# Nanobody changes at the interface with a Cx9C domain protein

The target was the IMS import disulfide relay-system CHCH-CHCH-like Cx9C domain-containing protein from Phaffomycetaceae.

Target sequence: MSEILDQLLMEDIAKYCPQPFVQYHQCISQNHENPMNCLEKQQQLASCIKKDVPAFQKIMVQCNDIMIKYQTCLQSNLEKQSVCLPLLKDIRECASGCVDMHTTSMNELK

Starting nanobody, numbered sequentially along the chain: QVKLQQSGGGLVQPGGSLRLSCAASESIINFYLMGWYRQAPGNQRELVATIVGSGYPLYADSVKGRFTISRDNAKNTVYLQMNNLEPGDTAVYYCNLGRKGVFSYGEPYWGQGTQVTVSS

Predicted structure:
Amino acid sequence: MSEILDQLLMEDIAKYCPQPFVQYHQCISQNHENPMNCLEKQQQLASCIKKDVPAFQKIMVQCNDIMIKYQTCLQSNLEKQSVCLPLLKDIRECASGCVDMHTTSMNELK
Amino acid sequence: QVKLQQSGGGLVQPGGSLRLSCAASESIINFYLMGWYRQAPGNQRELVATIVGSGYPLYADSVKGRFTISRDNAKNTVYLQMNNLEPGDTAVYYCNLGRKGVFSYGEPYWGQGTQVTVSS
Repeated sequence: MSEILDQLLMEDIAKYCPQPFVQYHQCISQNHENPMNCLEKQQQLASCIKKDVPAFQKIMVQCNDIMIKYQTCLQSNLEKQSVCLPLLKDIRECASGCVDMHTTSMNELK
Repeated sequence: QVKLQQSGGGLVQPGGSLRLSCAASESIINFYLMGWYRQAPGNQRELVATIVGSGYPLYADSVKGRFTISRDNAKNTVYLQMNNLEPGDTAVYYCNLGRKGVFSYGEPYWGQGTQVTVSS
């Protein structure tokens, strides 16, 4: 799920939260061996995402039920979590519908 | 294992221009963080410019309006055009490609470094 959110939201996060985005990634580049040193920067970025990234807010509202089903499926199938992959696909489809196509060139789908 | 080969750089007068290149050994279309960092002696490595996702650029405040980051997916190369260079831009410049995101971690790849010296 985390990789889906990164693929879909990273450009919007950089657009709407440029300063916390840069500060977090600069901290991580300096603290690669101990990313816990960047928790404050991570929290500042997370606050900006929740407040100012419309696509994130839309995903959290519109895809919440599917994400809960996926988490429940994982907990119920600890020995074979692959049975939950159809729900992960449903999350990707729901979340993709919440993200606008960007007008700048250079999209991995293009 | 992705290898990054940097080129460009060197000695330049204040107000001059340089173009840095970073060629990857494989396709860069699957990396959503591509950028340039710099490190002067005695300082921590700092982010200079990054391209995020489909090509959205971000710049450190100190280089806005002077530096331009770009990429050429056909050549698997990321560029940094540096204009109106100042002595404070003197540093070793490193390119970085990674899948490291906001919600997940991935090991980044670093280039070997390119010295840029701005001196009269």

All structures and binding outcomes below were computational predictions, and none was measured experimentally.

## CDR3 and the target's first helix

Step 1 applied p.Tyr32Ser + p.Phe103Glu to the starting nanobody, the first parent sequence. Tyr32 in CDR1 had rested on target Asp6, Gln7 and Met10, and Phe103 in CDR3 on a largely nonpolar patch including Leu5, Leu9, Ile13 and Phe56. The variant scored below the parent and had no reliable pose. A carboxylate probably suited that patch poorly, although either change could have been responsible.

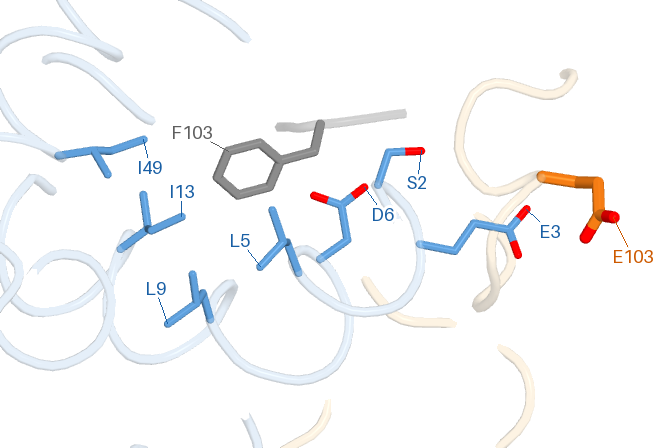
Overlay of p.Phe103Glu on the parent pose near target Leu5, Leu9 and Ile13, with the old side chain gray, the new one orange and target residues blue. Throughout, dashed lines are the polar contacts of just the one model drawn; the text counts only contacts that most of the models share.

Step 2 introduced p.Ser54Gly + p.Phe103His + p.Ser104Ile. Flanking Phe103, Ser104 had hydrogen-bonded to target Asp6, while Ser54 in CDR2 had bonded to target Glu11. Predicted binding worsened, and the nanobody could not be placed with confidence. Losing both hydroxyls and making position 103 more polar may each have contributed.

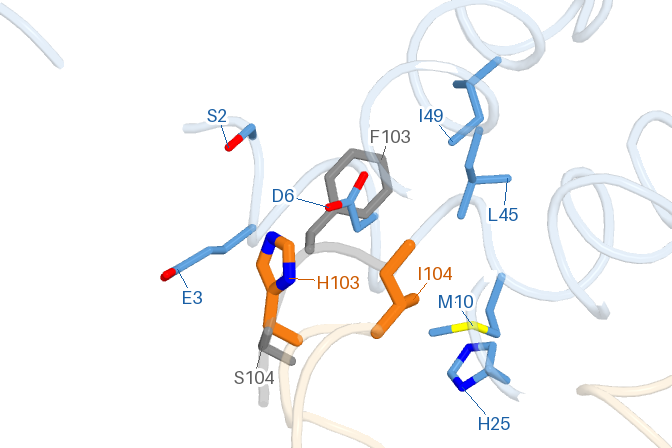
The changes p.Phe103His + p.Ser104Ile near target Ser2, Asp6 and Ile49.

In step 3, p.Val52Ala + p.Phe103Trp altered Phe103 along with a CDR2 valine that had touched target Met10, Ala14 and Phe21. This was a poorer predicted binder, with an uncertain pose. Alanine may have left a gap, or tryptophan may have been too bulky.

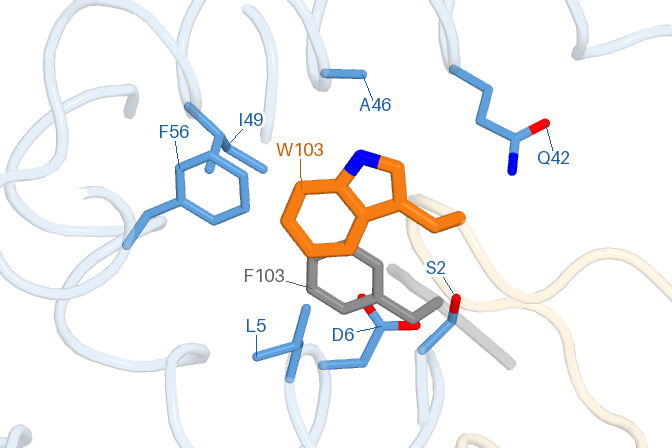
The change p.Phe103Trp near target Leu5, Ile49 and Phe56.

## CDR2 and the adjoining loops

Step 4, p.Ser54Gly + p.Gly98Leu, changed the serine bonded to target Glu11 and a CDR3 glycine with no persistent target contact. The modelled interface deteriorated, leaving no dependable pose. The missing hydroxyl or a distorted CDR3 could have been the cause.

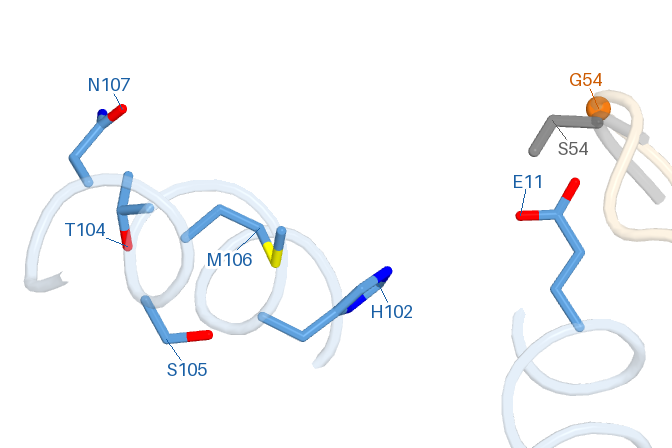
The change p.Ser54Gly near target Glu11 and Asn107.

Step 5 made p.Ser54Ile + p.Ser104Thr, replacing the serines bonded to target Glu11 and Asp6, respectively. It scored below the parent and yielded no trustworthy placement. Isoleucine offered Glu11 no side-chain hydrogen bond, and threonine's methyl group may have crowded Asp6.

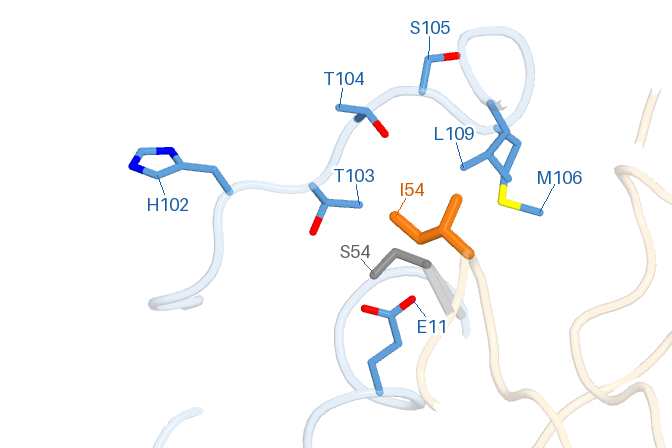
The change p.Ser54Ile near target Glu11, Thr104 and Met106.

Step 6 tested p.Tyr32Lys + p.Gly101Thr. Tyr32 had covered target Asp6, Gln7 and Met10, while Gly101 in CDR3 had only grazed the target around Met10 and His25. Predicted binding was essentially unchanged. Both new residues touched Met10, Thr101 made a backbone hydrogen bond with His25, and the nanobody's Val102 lost target Phe21 and Leu45. Gains and losses apparently balanced.

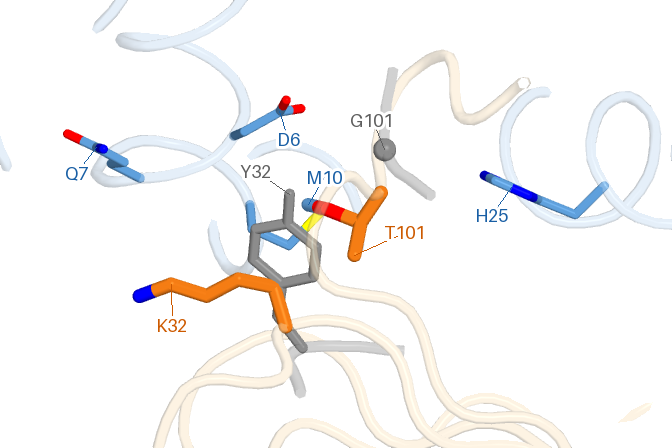
The changes p.Tyr32Lys + p.Gly101Thr near target Asp6, Met10 and His25.

In step 7, p.Gly55Tyr + p.Phe103Asn replaced a CDR2 glycine at the fringe of target Glu11 and the ring on the nonpolar patch. The variant was predicted to bind worse and had no convincing pose. A small amide probably covered the patch poorly, and tyrosine may have strained CDR2.

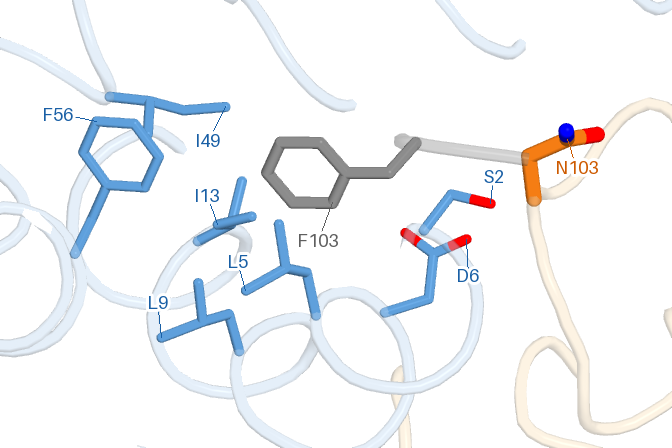
Overlay of p.Phe103Asn on the parent pose near target Leu9, Ile13 and Phe56.

Step 8 combined p.Val52Gln + p.Leu58Ile in CDR2. Both original residues had touched target Ala14 and Phe21, with Leu58 also reaching Pro18 and Val22. The modelled interface deteriorated and the pose became uncertain. Added polarity or different branching may have disturbed this hydrophobic packing.

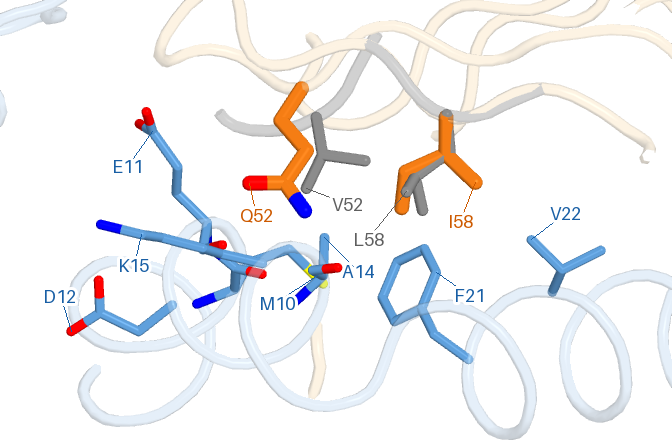
Overlay of p.Val52Gln + p.Leu58Ile on the parent pose near target Ala14, Phe21 and Val22.

Step 9 introduced p.Gly55Leu + p.Gly101Trp + p.Glu107His. The glycines had merely skimmed the target, and Glu107 in CDR3 had leaned on target His32. The result was a poorer predicted binder that could not be reliably positioned, possibly because the glycine sites lacked room for such large side chains.

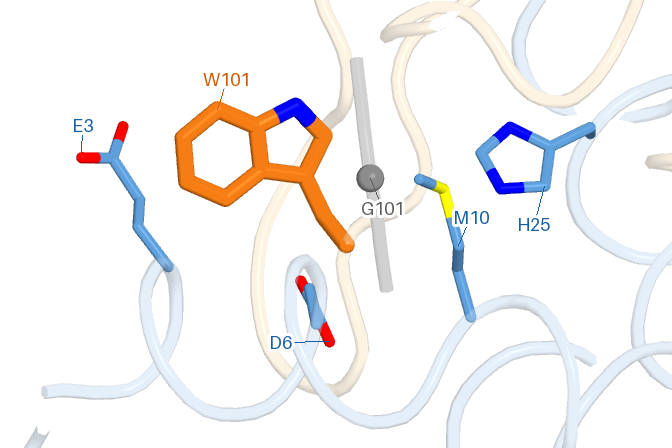
The change p.Gly101Trp near target Asp6, Met10 and His25.

In step 10, p.Ser54Arg + p.Lys100Gly replaced the serine bonded to target Glu11 and a CDR3 lysine lying against target Ile28. The variant scored above the parent sequence and replaced it. Arg54 kept a backbone hydrogen bond with Glu11, Gly100 made almost no contact, and the nanobody's Tyr32 gained a hydrogen bond to target Gln7. Arginine may have complemented the acidic helix, or glycine may have let CDR3 settle.

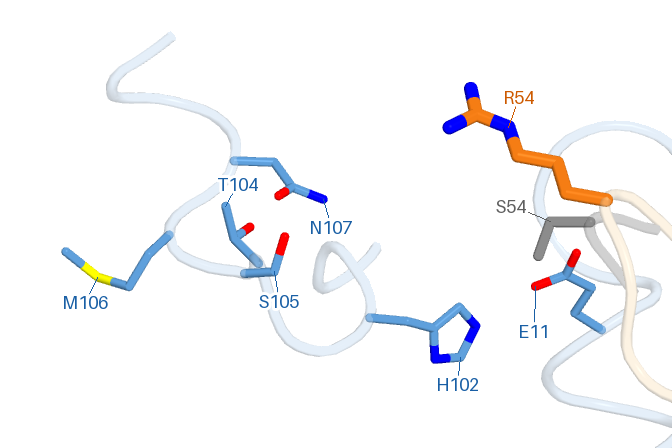
The change p.Ser54Arg near target Glu11, Ser105 and Asn107.

Step 11, p.Arg54Ser + p.Tyr105Asp, reverted the arginine at target Glu11 and replaced a CDR3 tyrosine that had packed against and hydrogen-bonded to target His32. It scored level with the parent and was not kept. Ser54 bonded to Glu11, while Asp105 made no lasting contact. Neither arginine nor tyrosine therefore seemed essential.

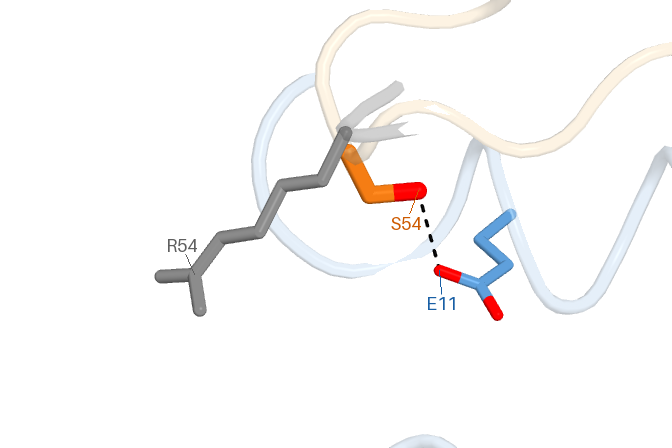
The change p.Arg54Ser beside target Glu11.

## CDR1 and the surrounding contacts

Step 12 tested p.Tyr32Ser alone, removing the ring that had touched target Gln7 and Met10. Predicted binding worsened. The pose shifted, bringing Ser32 against target Met10 and Phe21, while framework contacts with target Val22, Ser29 and Gln30 gave way to others. Serine was probably too small to hold the earlier arrangement.

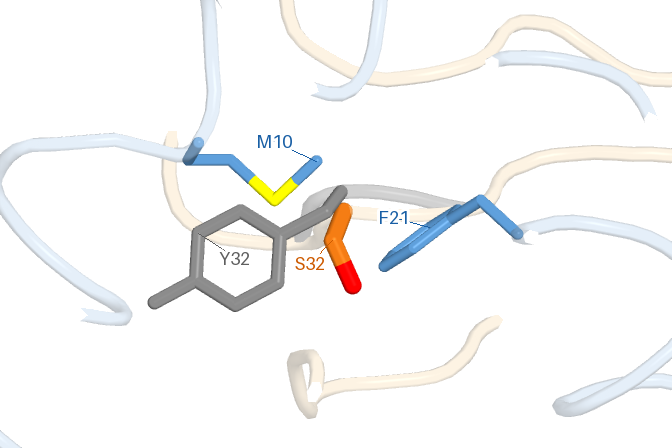
The change p.Tyr32Ser near target Met10 and Phe21, with the parent laid onto the new pose.

Step 13 made p.Ile29Phe at a CDR1 position without consistent target contact. The modelled interface was of comparable quality, and the parent was retained. Phe29 reached Glu108 near the target's C terminus, a peripheral contact that apparently added little.

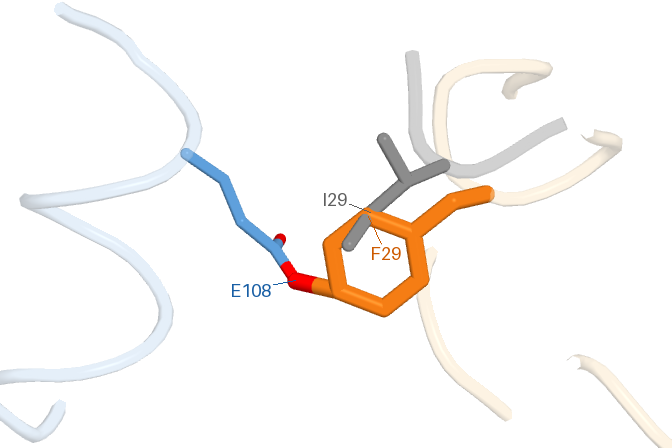
The change p.Ile29Phe beside target Glu108.

Step 14 applied p.Ile29Phe + p.Pro57Ile + p.Phe103Tyr. Neither Ile29 nor Pro57 in CDR2 had steadily touched the target, whereas Phe103 had filled the nonpolar patch. This better predicted binder became the parent sequence. Phe29 made no regular contact, Ile57 brushed target Met106 and Asn107, and Tyr103 lost target Leu9, Ile13, Ile49 and Phe56. Framework Tyr37 gained a hydrogen bond to the backbone of target His25. Removing proline may have relaxed CDR2, but the contacts did not clearly explain the gain.

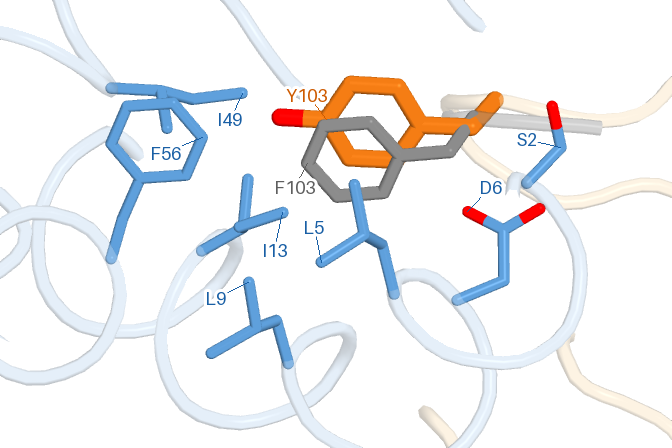
The change p.Phe103Tyr near target Leu5, Asp6 and Ile13.

In step 15, p.Tyr56His changed a CDR2 ring that had lain across target Glu11, Ala14 and Lys15. The variant scored below the parent. In a displaced pose, His56 bonded to the Lys15 backbone and touched target Pro18, while the nanobody's Tyr32 left target Asp6 and Gln7. The larger tyrosine ring probably steadied CDR2 on the helix.

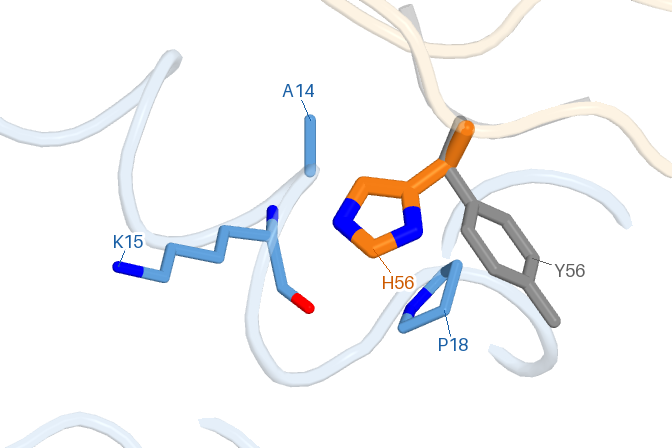
The change p.Tyr56His near target Ala14, Lys15 and Pro18, with the parent laid onto the new pose.

Step 16 introduced p.Tyr32Leu where tyrosine had contacted target Asp6, Gln7 and Met10. The modelled interface improved, and the change was carried forward. Leu32 retained Asp6 and Met10, while in CDR3 Gly101 regained a backbone hydrogen bond with Asp6 and Ser104 again touched target Ser2. Leucine seemed large enough to cover the methionine yet compact enough to let CDR3 approach.

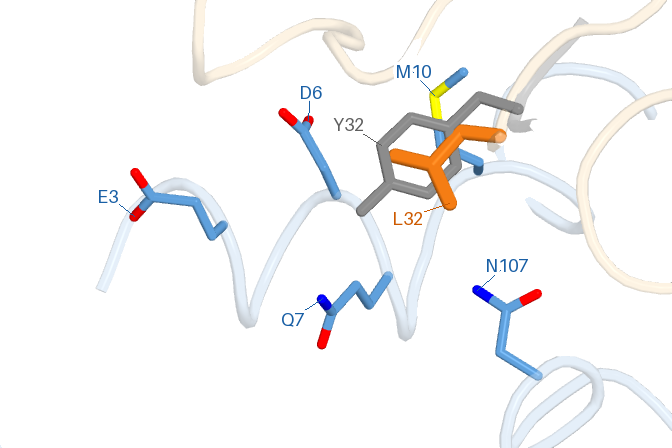
The change p.Tyr32Leu near target Asp6, Gln7 and Met10.

## The CDR3 tip and its neighbours

Step 17 combined p.Leu32Ile + p.Val102Leu. Leu32 had touched target Asp6 and Met10, and Val102 had nestled against target Ile13 and Leu45, with backbone hydrogen bonds to Asp6 and Gln42. The variant was predicted to bind far worse. Ile32 lost Asp6, although Leu102 additionally reached target Met10, Tyr24 and His25. The extra contacts may have reflected crowding, but the two changes were not separated.

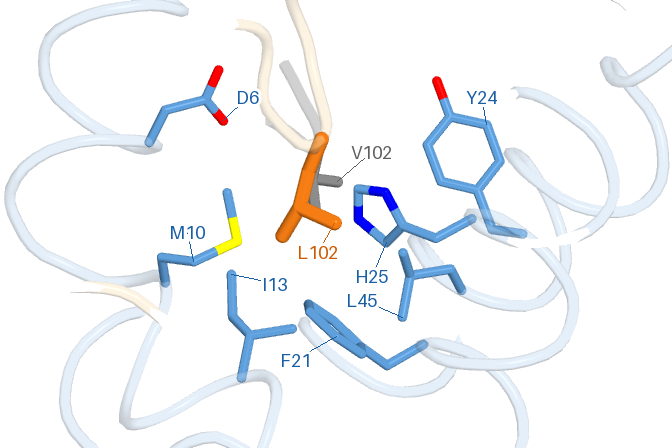
The change p.Val102Leu near target Ile13, Tyr24 and Leu45.

Step 18 made p.Tyr56Ile + p.Gly101Tyr. Tyr56 had spanned target Glu11, Ala14 and Lys15, and Gly101 had bonded through its backbone to target Asp6. It scored far below the parent. Ile56 lost Lys15, Tyr101 exchanged Asp6 for target Tyr24 and His25, and framework Tyr37 lost its hydrogen bond. Reduced helix coverage and a bulkier CDR3 may both have contributed.

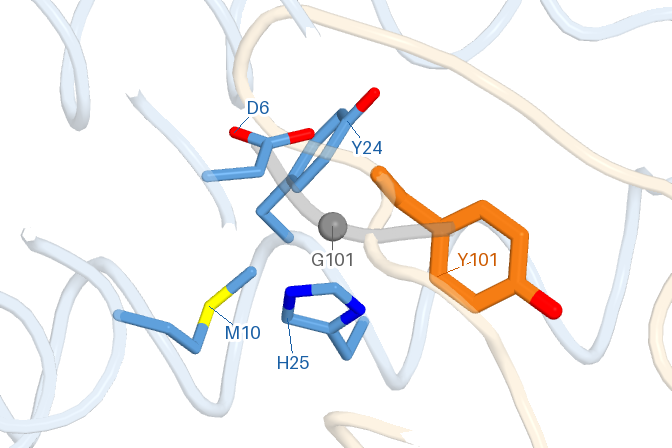
The change p.Gly101Tyr near target Asp6, Tyr24 and His25.

Step 19 applied p.Tyr103Phe + p.Tyr105Lys. Tyr103 had touched target Ser2, Leu5, Asp6 and Phe56, and Tyr105 had bonded to the backbone of target His32. The variant was predicted to bind better and was kept. Phe103 recovered target Leu9, Ile13 and Ile49, while Lys105 had no stable contact. Without a hydroxyl the ring probably sat deeper, although lysine's contribution was not isolated.

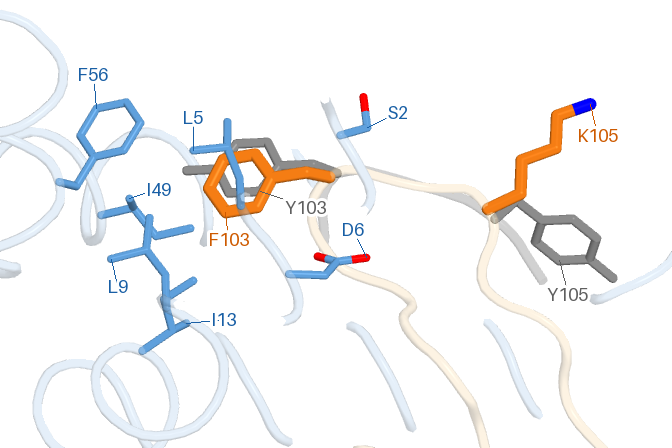
The changes p.Tyr103Phe + p.Tyr105Lys, with target Leu9, Ile13, Ile49 and Phe56 drawn.

## The complete interface

The best design, from step 19, carried p.Ile29Phe + p.Tyr32Leu + p.Ser54Arg + p.Pro57Ile + p.Lys100Gly + p.Tyr105Lys. It was a far better predicted binder than the starting nanobody, with a confidently modelled interface.

Final sequence: QVKLQQSGGGLVQPGGSLRLSCAASESIFNFLLMGWYRQAPGNQRELVATIVGRGYILYADSVKGRFTISRDNAKNTVYLQMNNLEPGDTAVYYCNLGRGGVFSKGEPYWGQGTQVTVSS

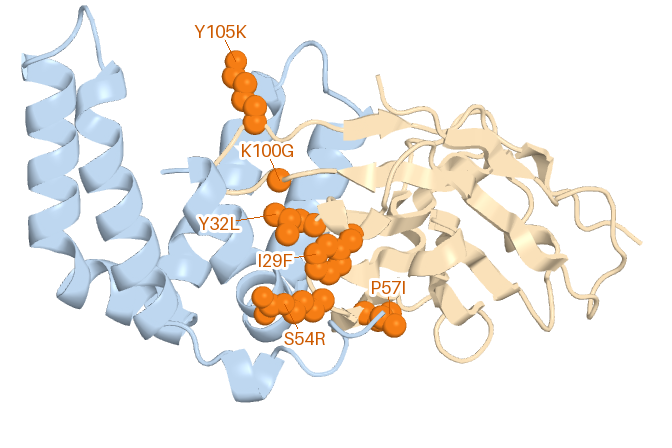
The final complex, with the target pale blue, the nanobody pale orange and side chains differing from the start as orange spheres.

The predictions favored a CDR3 with Phe103 on the target's Leu5, Leu9, Ile13, Ile49 and Phe56, a compact Val102 beside it, and hydrogen bonds from Gly101 through Ser104 to target Asp6. They also favored leucine at nanobody position 32 over target Met10, and tyrosine at 56 across target Glu11, Ala14 and Lys15. Position 54 accommodated arginine or serine, both able to hydrogen-bond with Glu11. Hydrophobic Leu33, Val52 and Leu58 of the nanobody covered target Phe21, while positions 29 and 105 appeared permissive.

The clearest changes to avoid were serine at nanobody position 32 and histidine at 56, each unfavorable alone. Glutamate, histidine, asparagine or tryptophan at 103, large side chains at 55 or 101, and leucine at 102 also accompanied poorer predicted binding, though only in combination with other changes.